# Minibinder variants against UPF0235 protein KDK44_02920

The target is UPF0235 protein KDK44_02920 from Chlamydiia bacterium.

Target sequence: MLRQQAASKKIFGQKYPSFRSTIVIIQVKVIASARENRVVGFDNEVLKVKCTAIAEKGKANAAVIALLADYYGVSKSAITIVRGATSSFKTVNVATTMSL

Starting binder: ELNPGYIKIPINVPIDENGKEPMRYLVLTPKDEGMSREELIDEVYSLLHRLITHQLKKLGKSEEEIEKIMEKVRKQITEQIEKAQ

A model of the two together, with the target as the first chain:
Amino acid sequence: MLRQQAASKKIFGQKYPSFRSTIVIIQVKVIASARENRVVGFDNEVLKVKCTAIAEKGKANAAVIALLADYYGVSKSAITIVRGATSSFKTVNVATTMSL
Amino acid sequence: ELNPGYIKIPINVPIDENGKEPMRYLVLTPKDEGMSREELIDEVYSLLHRLITHQLKKLGKSEEEIEKIMEKVRKQITEQIEKAQ
């Protein structure tokens, strides 16, 4: 159940919703307008992701969510971009079914 | 910055050293949920276990290799939770 209170605290430069449950955060760097959609791998603490979508009004965001869902074997609803929706550098919550 | 309500648990998952850095995660867990230390460690471990073993299997790791890696992850979780207490 989602609480209506969102705690405005900076972690990796962004506020996180208060779910009162355990969550997992990763840092993602998106290479938009790439030749392919692919999770490249972790490099220097950041997960590199290539996507063919352009970086406009979050169009790459849907592709990033889909790629990460496949990468982690979770549903798309478990992936939330909590920071950097319009930036190539994104902070992502990877919530599992256990936390809901 | 979620200090009053959350414990921060940074985790580095060692994987094959084919020139790639470890998988890195930041786990945020509520401080005051009425869970024992052991219960909290188990919750965090269960979450990470599902995420990490999926990736390790895709990387071709054997069940034995995965078990050893996850043992190291559990030790990190334990250490970080103890430090936050």

All structures and effects on binding described here are computed, not measured in an experiment.

## 1. Positions 47 and 51

The first variant changes L to M at position 47 and L to F at position 51, both in the binder's first helix. L47 rests against target T22 and T96, and L51 against target V24, Y72, V94 and T96.

The prediction is a much worse binder, with no reliable placement on the target. Phenylalanine may be too bulky for the space around L51, though methionine could also contribute.

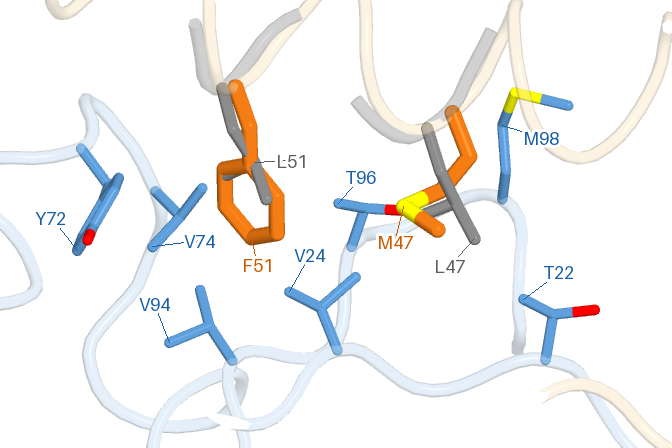
L to F at position 51 and L to M at position 47, overlaid on the parent's pose near target T22, V24, Y72 and T96, with old side chains gray, new ones orange and target residues blue. Throughout, dashed lines are the polar contacts of just the one model drawn; the description keeps to bonds found in a majority of the models.

## 2. Positions 6 and 25

The replacements are Y to Q at position 6 and Y to W at position 25. Y6, in the binder's first strand, only grazes target R20 and S21. Y25, in the second, packs against target V24, I26 and Y72 and hydrogen-bonds to Y72.

When the pair is modeled, the complex is strongly destabilized and its arrangement becomes uncertain. Position 25 is the likelier cause, since tryptophan is larger and lacks tyrosine's hydroxyl.

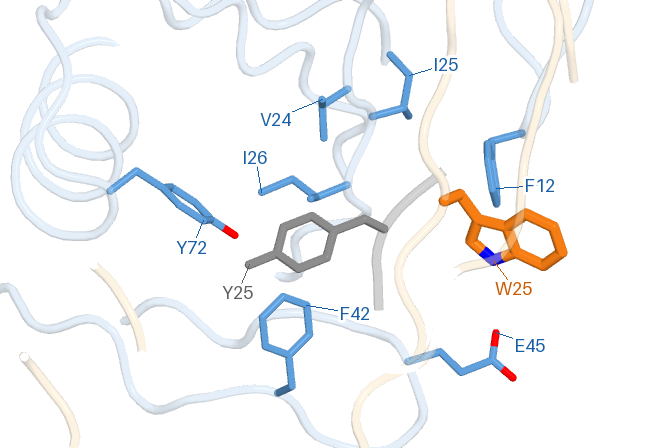
Y to W at position 25, overlaid on the parent's pose near target V24, I26 and Y72.

## 3. Positions 1, 27 and 48

This variant combines E to R at position 1, V to A at position 27 and L to F at position 48. The binder's terminal E1 has no stable contact, strand residue V27 brushes target T22, I23 and V24, and helix residue L48 leans on target V24.

Together they are a predicted loss for binding, and no dependable pose emerges. Crowding at V24 is plausible, but the three effects cannot be separated.

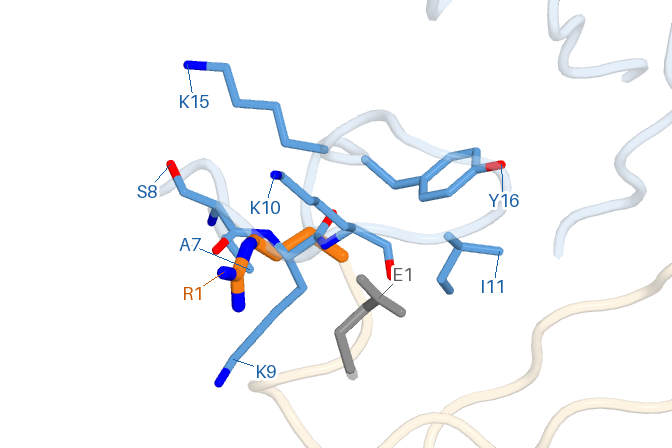
E to R at position 1, overlaid on the parent's pose near target residues A7 to I11, K15 and Y16.

## 4. Positions 8, 25 and 43

Here the binder takes K to I at position 8, Y to W at position 25 and E to R at position 43. K8 has no lasting target contact, Y25 sits against target V24, I26 and Y72, and helix residue E43 hydrogen-bonds to target T22.

Against the target, this variant is predicted to perform far worse than the parent, and it cannot be placed with confidence. Tryptophan at 25 is shared with variant 2, which strengthens the suspicion that it fits poorly.

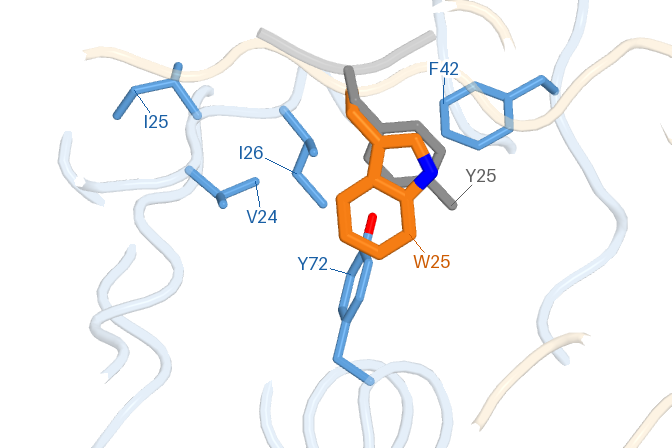
Y to W at position 25, with target V24, I26, F42 and Y72.

## 5. Positions 25 and 55

The replacements are Y to V at position 25 and Q to Y at position 55. Binder Y25 packs against and hydrogen-bonds to target Y72, while Q55, in the first helix, lies against target Y71.

In terms of predicted binding, this is a large step backward, again without a trustworthy pose. Valine offers neither ring nor hydroxyl. Both larger and smaller residues at 25 now accompany heavy losses, suggesting a specific need for tyrosine, though neither is tested alone.

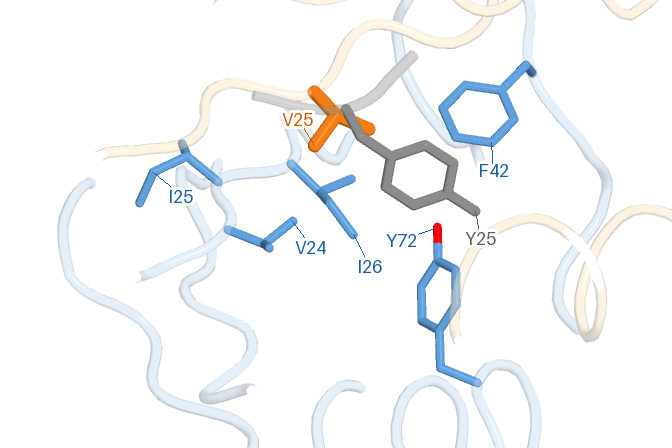
Y to V at position 25, with target V24, I26, F42 and Y72.

## 6. Position 26

The single replacement is L to R at position 26. Binder L26 pairs with target I25 through a backbone hydrogen bond between strands.

The model shows essentially no change in binding. R26 keeps that bond and adds a salt bridge to target E45. Exposed salt bridges compete with water, and binder R24 already pairs with E45 in the parent, so a second may add little.

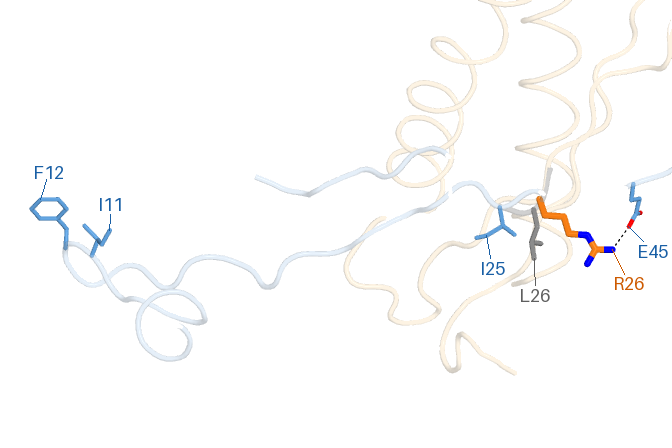
L to R at position 26, with target I11, F12, I25 and E45.

## 7. Positions 43 and 47

Two helix residues change: E to N at position 43 and L to I at position 47. Binder E43 hydrogen-bonds to target T22, and L47 packs against target T22 and T96.

When these are modeled, the complex is stabilized, and the variant becomes the parent. N43 only skims T22, while I47 keeps T22 but leaves T96. These thinner contacts do not explain the gain.

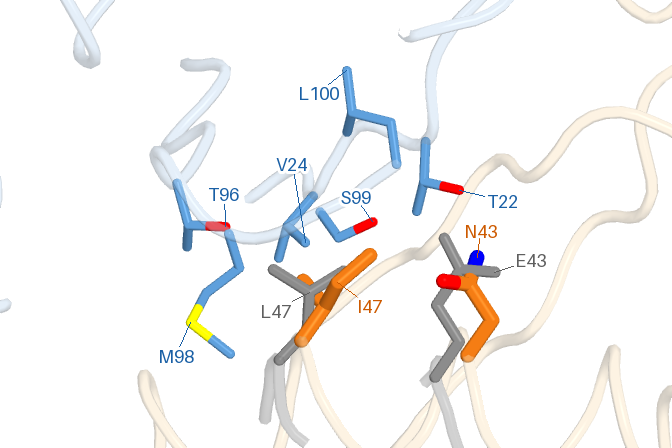
L to I at position 47 and E to N at position 43, with target T22, V24 and T96.

## 8. Position 51

The replacement is L to R at position 51. In the parent, this helix leucine nestles among target V24, Y72 and T96.

It is a heavy predicted loss for binding, leaving no credible pose. Arginine probably pushes a charge into a largely nonpolar patch with nothing to neutralize it. Together with variant 1, this suggests the site wants a hydrophobic residue of about leucine's size.

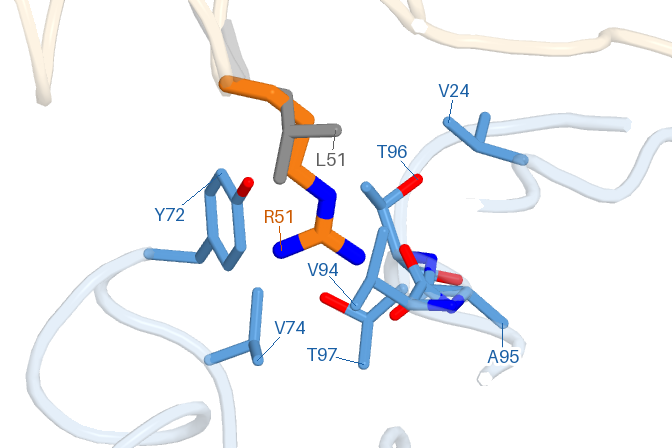
L to R at position 51, overlaid on the parent's pose near target V24, Y72, V94 and T96.

## 9. Positions 28 and 30

The binder's second strand takes L to T at position 28 and P to H at position 30. L28 packs against target I23 and shares a backbone hydrogen bond with it, and P30 lies on target R20 and S21.

The variant is expected to perform far worse than the parent, and its position on the target is unresolved. Threonine offers less nonpolar surface and histidine lacks proline's rigidity, so either could loosen the strand pairing.

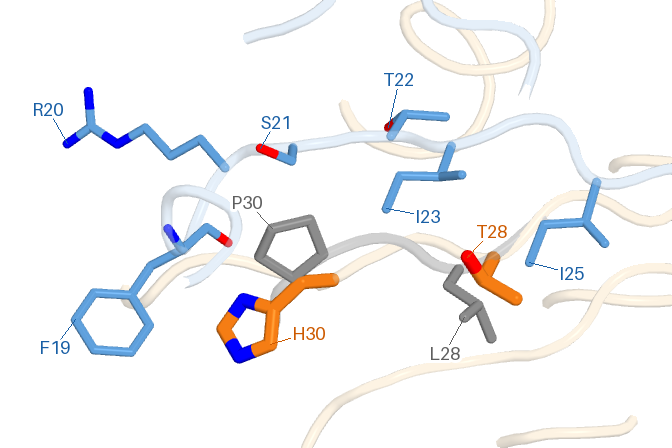
L to T at position 28 and P to H at position 30, with target R20, S21, I23 and I25.

## 10. Position 26

This variant has L to A at position 26, where the binder's leucine makes a backbone hydrogen bond to target I25.

For predicted binding, this is a step backward. A26 keeps the bond, so the contacts do not account for the loss. Alanine may support the strand less well or shield its backbone less than a longer side chain.

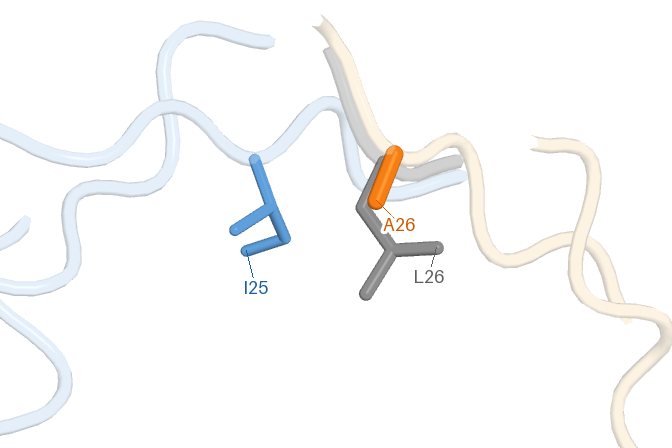
L to A at position 26, with target I25.

## 11. Positions 12, 26 and 29

Three strand residues change: N to D at position 12, L to K at position 26 and T to N at position 29. Binder N12 grazes target E45, L26 pairs with the backbone of target I25, and T29 both packs against and hydrogen-bonds to target T22.

The computed result is a much worse binder. K26 and N29 keep the hydrogen bonds, but the packing at 29 disappears, as does the bond from binder Y25 to target Y72. D12 loses touch with E45, perhaps through charge repulsion. Since arginine is tolerated at 26, positive charge there is unlikely to be the whole explanation.

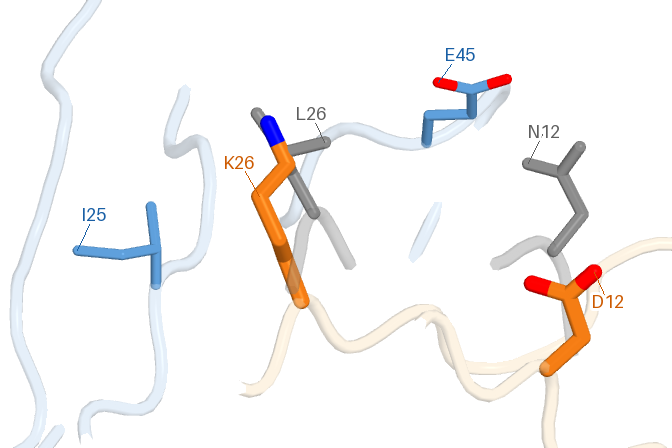
L to K at position 26 and N to D at position 12, with target I25 and E45.

## 12. Position 26

The replacement is L to Y at position 26. The parent's leucine engages the target through its backbone bond to I25.

When it is modeled, the complex is strongly stabilized, and this variant becomes the parent. Y26 keeps the bond and packs against target S8, I11, F12 and I25. Binder K8 also settles on F12, and binder N3 hydrogen-bonds to the backbone of target Q14 and Y16, although the R24 salt bridge to target E45 is lost. The ring likely covers nonpolar surface that leucine, alanine and the charged residues do not.

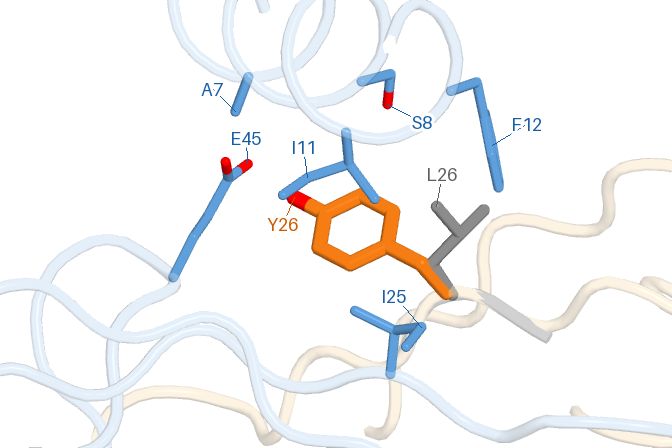
L to Y at position 26, with the old binder overlaid on the new pose near target S8, I11, F12 and I25.

## 13. Position 47

I to L at position 47 restores the starting helix residue. The parent's I47 packs against target T22.

The replacement is a predicted loss for binding. L47 reaches further, touching target T22, V24, A95 and T97, but binder N3 loses its bonds to target Q14 and Y16, and binder P10 leaves target F12. Broader local packing is evidently not enough in this setting.

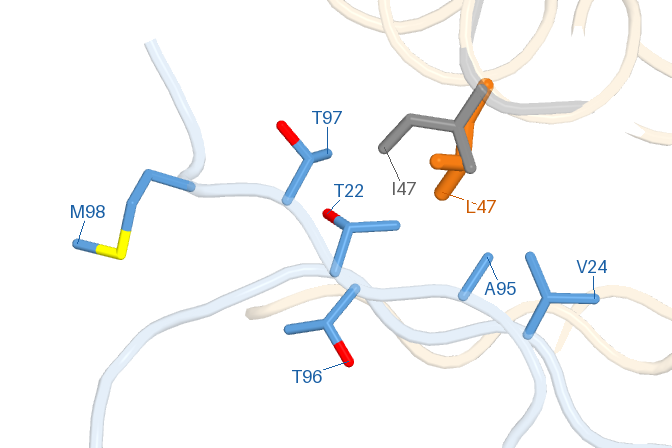
I to L at position 47, with target T22, V24, A95 and T97.

## 14. Positions 2 and 55

The variant pairs L to I at position 2 with Q to H at position 55. Binder L2, in the opening loop, lightly touches target G13 and K15, and Q55 rests on target Y71.

It is predicted to perform far worse than the parent. H55 keeps the packing and adds a hydrogen bond to Y71. However, I2 has no stable contact, and binder N3 and K8 release target Q14, Y16 and F12. Either replacement could be responsible.

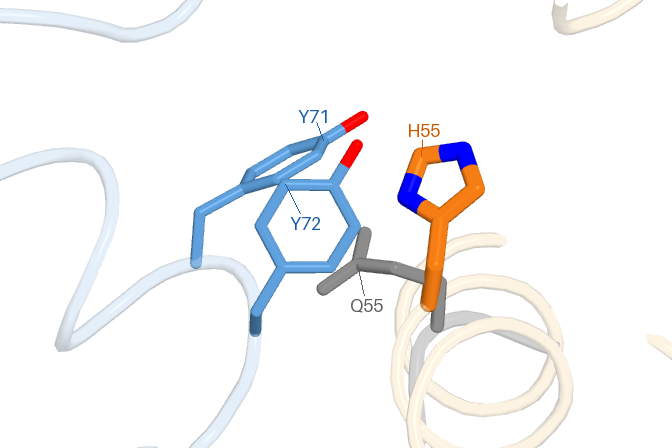
Q to H at position 55, with target Y71 and Y72.

## 15. Position 21

The replacement is E to L at position 21, in a binder loop. E21 lies against target F42 and D43, close to the like charge of D43.

In predicted binding, this is a step back from the parent. L21 removes the charge pairing but leaves both residues and only brushes target E45. The N3 and K8 contacts also vanish. Lost contact may outweigh any relief from repulsion.

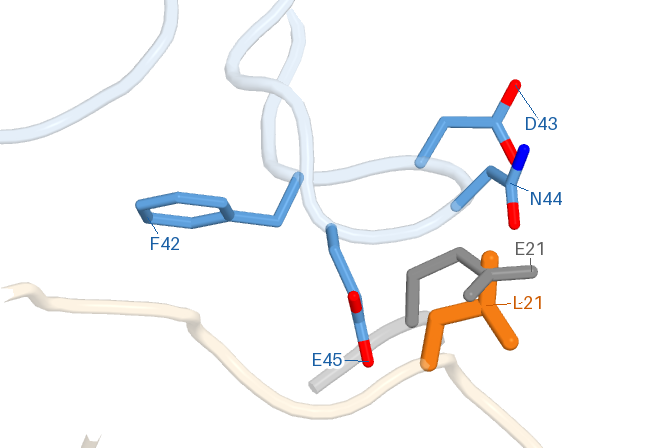
E to L at position 21, with target F42, D43, N44 and E45.

## 16. Positions 44, 47 and 55

The first helix takes V to A at position 44, I to L at position 47 and Q to V at position 55. Binder V44 has no persistent target contact, I47 packs against target T22, and Q55 against target Y71.

The prediction is a better binder, which becomes the parent. The pose shifts: A44 grazes T22, L47 covers target T22, V24 and T96, and V55 meets both Y71 and Y72. Binder E1 gains a salt bridge to target R83, and binder L28 reaches target I25. The N3 and K8 contacts are lost here too, so they appear dispensable. Since leucine at 47 alone is unfavorable, the gain probably depends on A44, V55 or both, perhaps by letting the helix reseat.

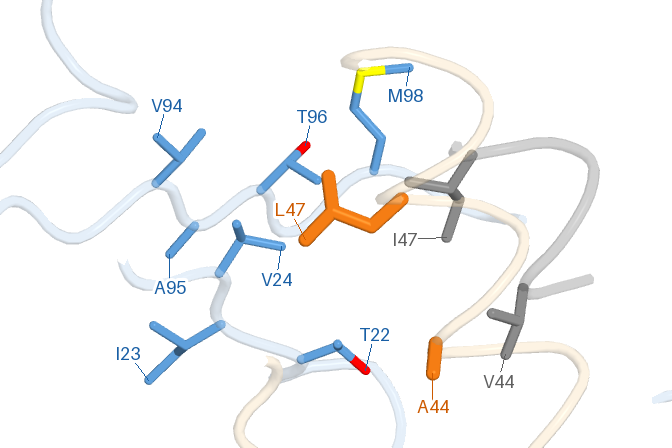
I to L at position 47 and V to A at position 44, with target T22, V24 and T96.

## 17. Position 27

This variant carries V to T at position 27. The binder's strand valine makes only glancing contact with target T22, I23 and V24.

When it is modeled, the complex is essentially unaffected, and the parent stays. T27 still skims I23 and V24. Threonine shares valine's branched shape, which probably suffices at so lightly engaged a position.

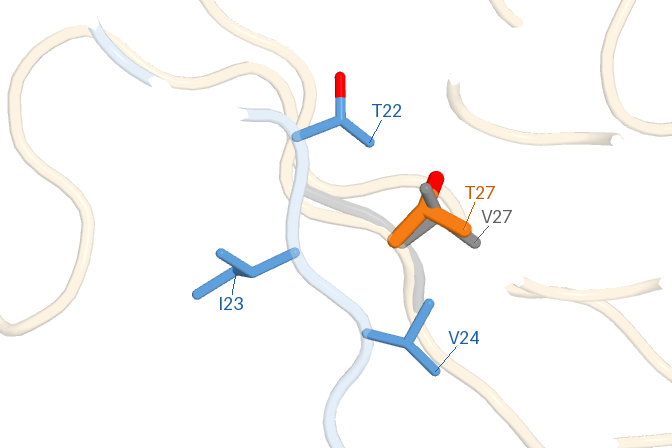
V to T at position 27, with target T22, I23 and V24.

## 18. Positions 24 and 28

The second strand takes R to I at position 24 and L to F at position 28. Binder R24 lies against target F42 and E45. L28 packs against target I23 and I25 and bonds to the I23 backbone.

The pair is predicted to be binding-neutral and is not kept. F28 retains the leucine's contacts and adds target F12, while I24 keeps E45 but leaves F42. The salt bridge from binder E1 to target R83 also goes, so gains and losses may cancel.

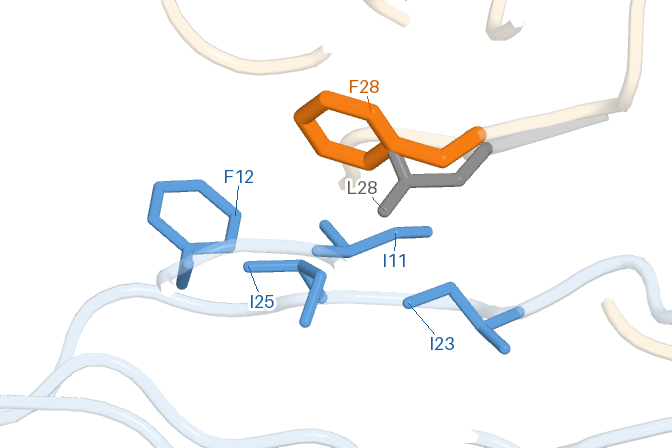
L to F at position 28, with the old binder overlaid on the new pose near target F12, I23 and I25.

## 19. Positions 21 and 43

The replacements are E to V at position 21 and N to Q at position 43. Binder E21 sits near the like charge of target D43, and binder N43 just reaches target T22.

In the model, the variant performs on par with the parent and is not kept. V21 packs against D43, and Q43 hydrogen-bonds to T22 and touches target T97. As in variant 15, removing the negative charge at 21 brings no evident benefit.

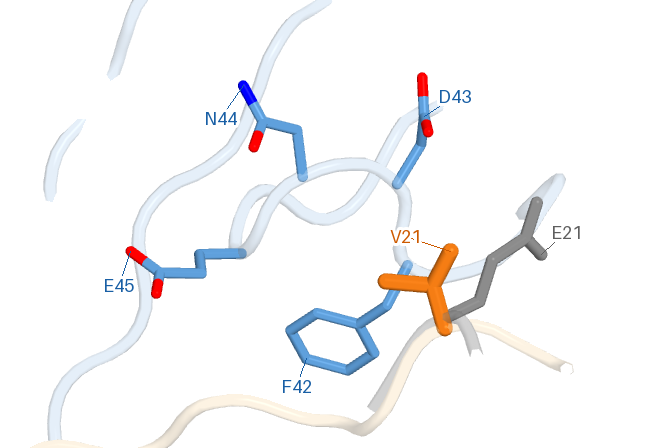
E to V at position 21, with target F42, D43, N44 and E45.

## What the predictions favor

The best design is variant 16. It differs from the start by Y26, N43, A44 and V55, and is predicted to bind far better, with a confidently modeled interface.

Final binder: ELNPGYIKIPINVPIDENGKEPMRYYVLTPKDEGMSREELIDNAYSLLHRLITHVLKKLGKSEEEIEKIMEKVRKQITEQIEKAQ

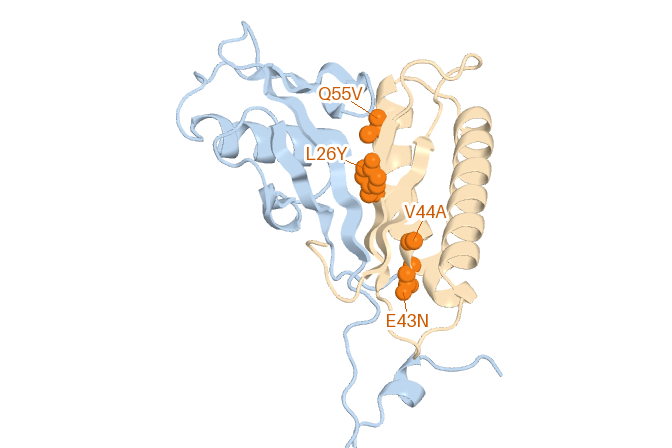
The whole final complex, with the target pale blue, the binder pale orange and side chains that differ from the start as orange spheres.

The predictions favor a binder strand that pairs with target I23 and I25 through the backbone at positions 28 and 26. Tyrosine at 26 gives the clearest single gain, although in the final pose it packs only against I25. Position 25 appears to need tyrosine, which covers target V24, I26, F42 and Y72 and hydrogen-bonds to Y72. Position 28 suits a sizable hydrophobic residue.

The binder's helix supplies the other half of the interface. Leucines at 47, 48 and 51 gather around target V24, with the choice of leucine or isoleucine at 47 depending on the surrounding residues. H54 and V55 meet target Y71 and Y72, and K58 forms a salt bridge with target D70.

The models argue against a charge at 51, alanine at 26 and leucine at 21. Less certainly, since these occur only in combinations, they disfavor replacing Y25 or putting phenylalanine at 48 or 51. Extra salt bridges and hydrogen bonds at the edges bring no reliable predicted gain, and this target seems to reward well-fitted nonpolar packing around the paired strand.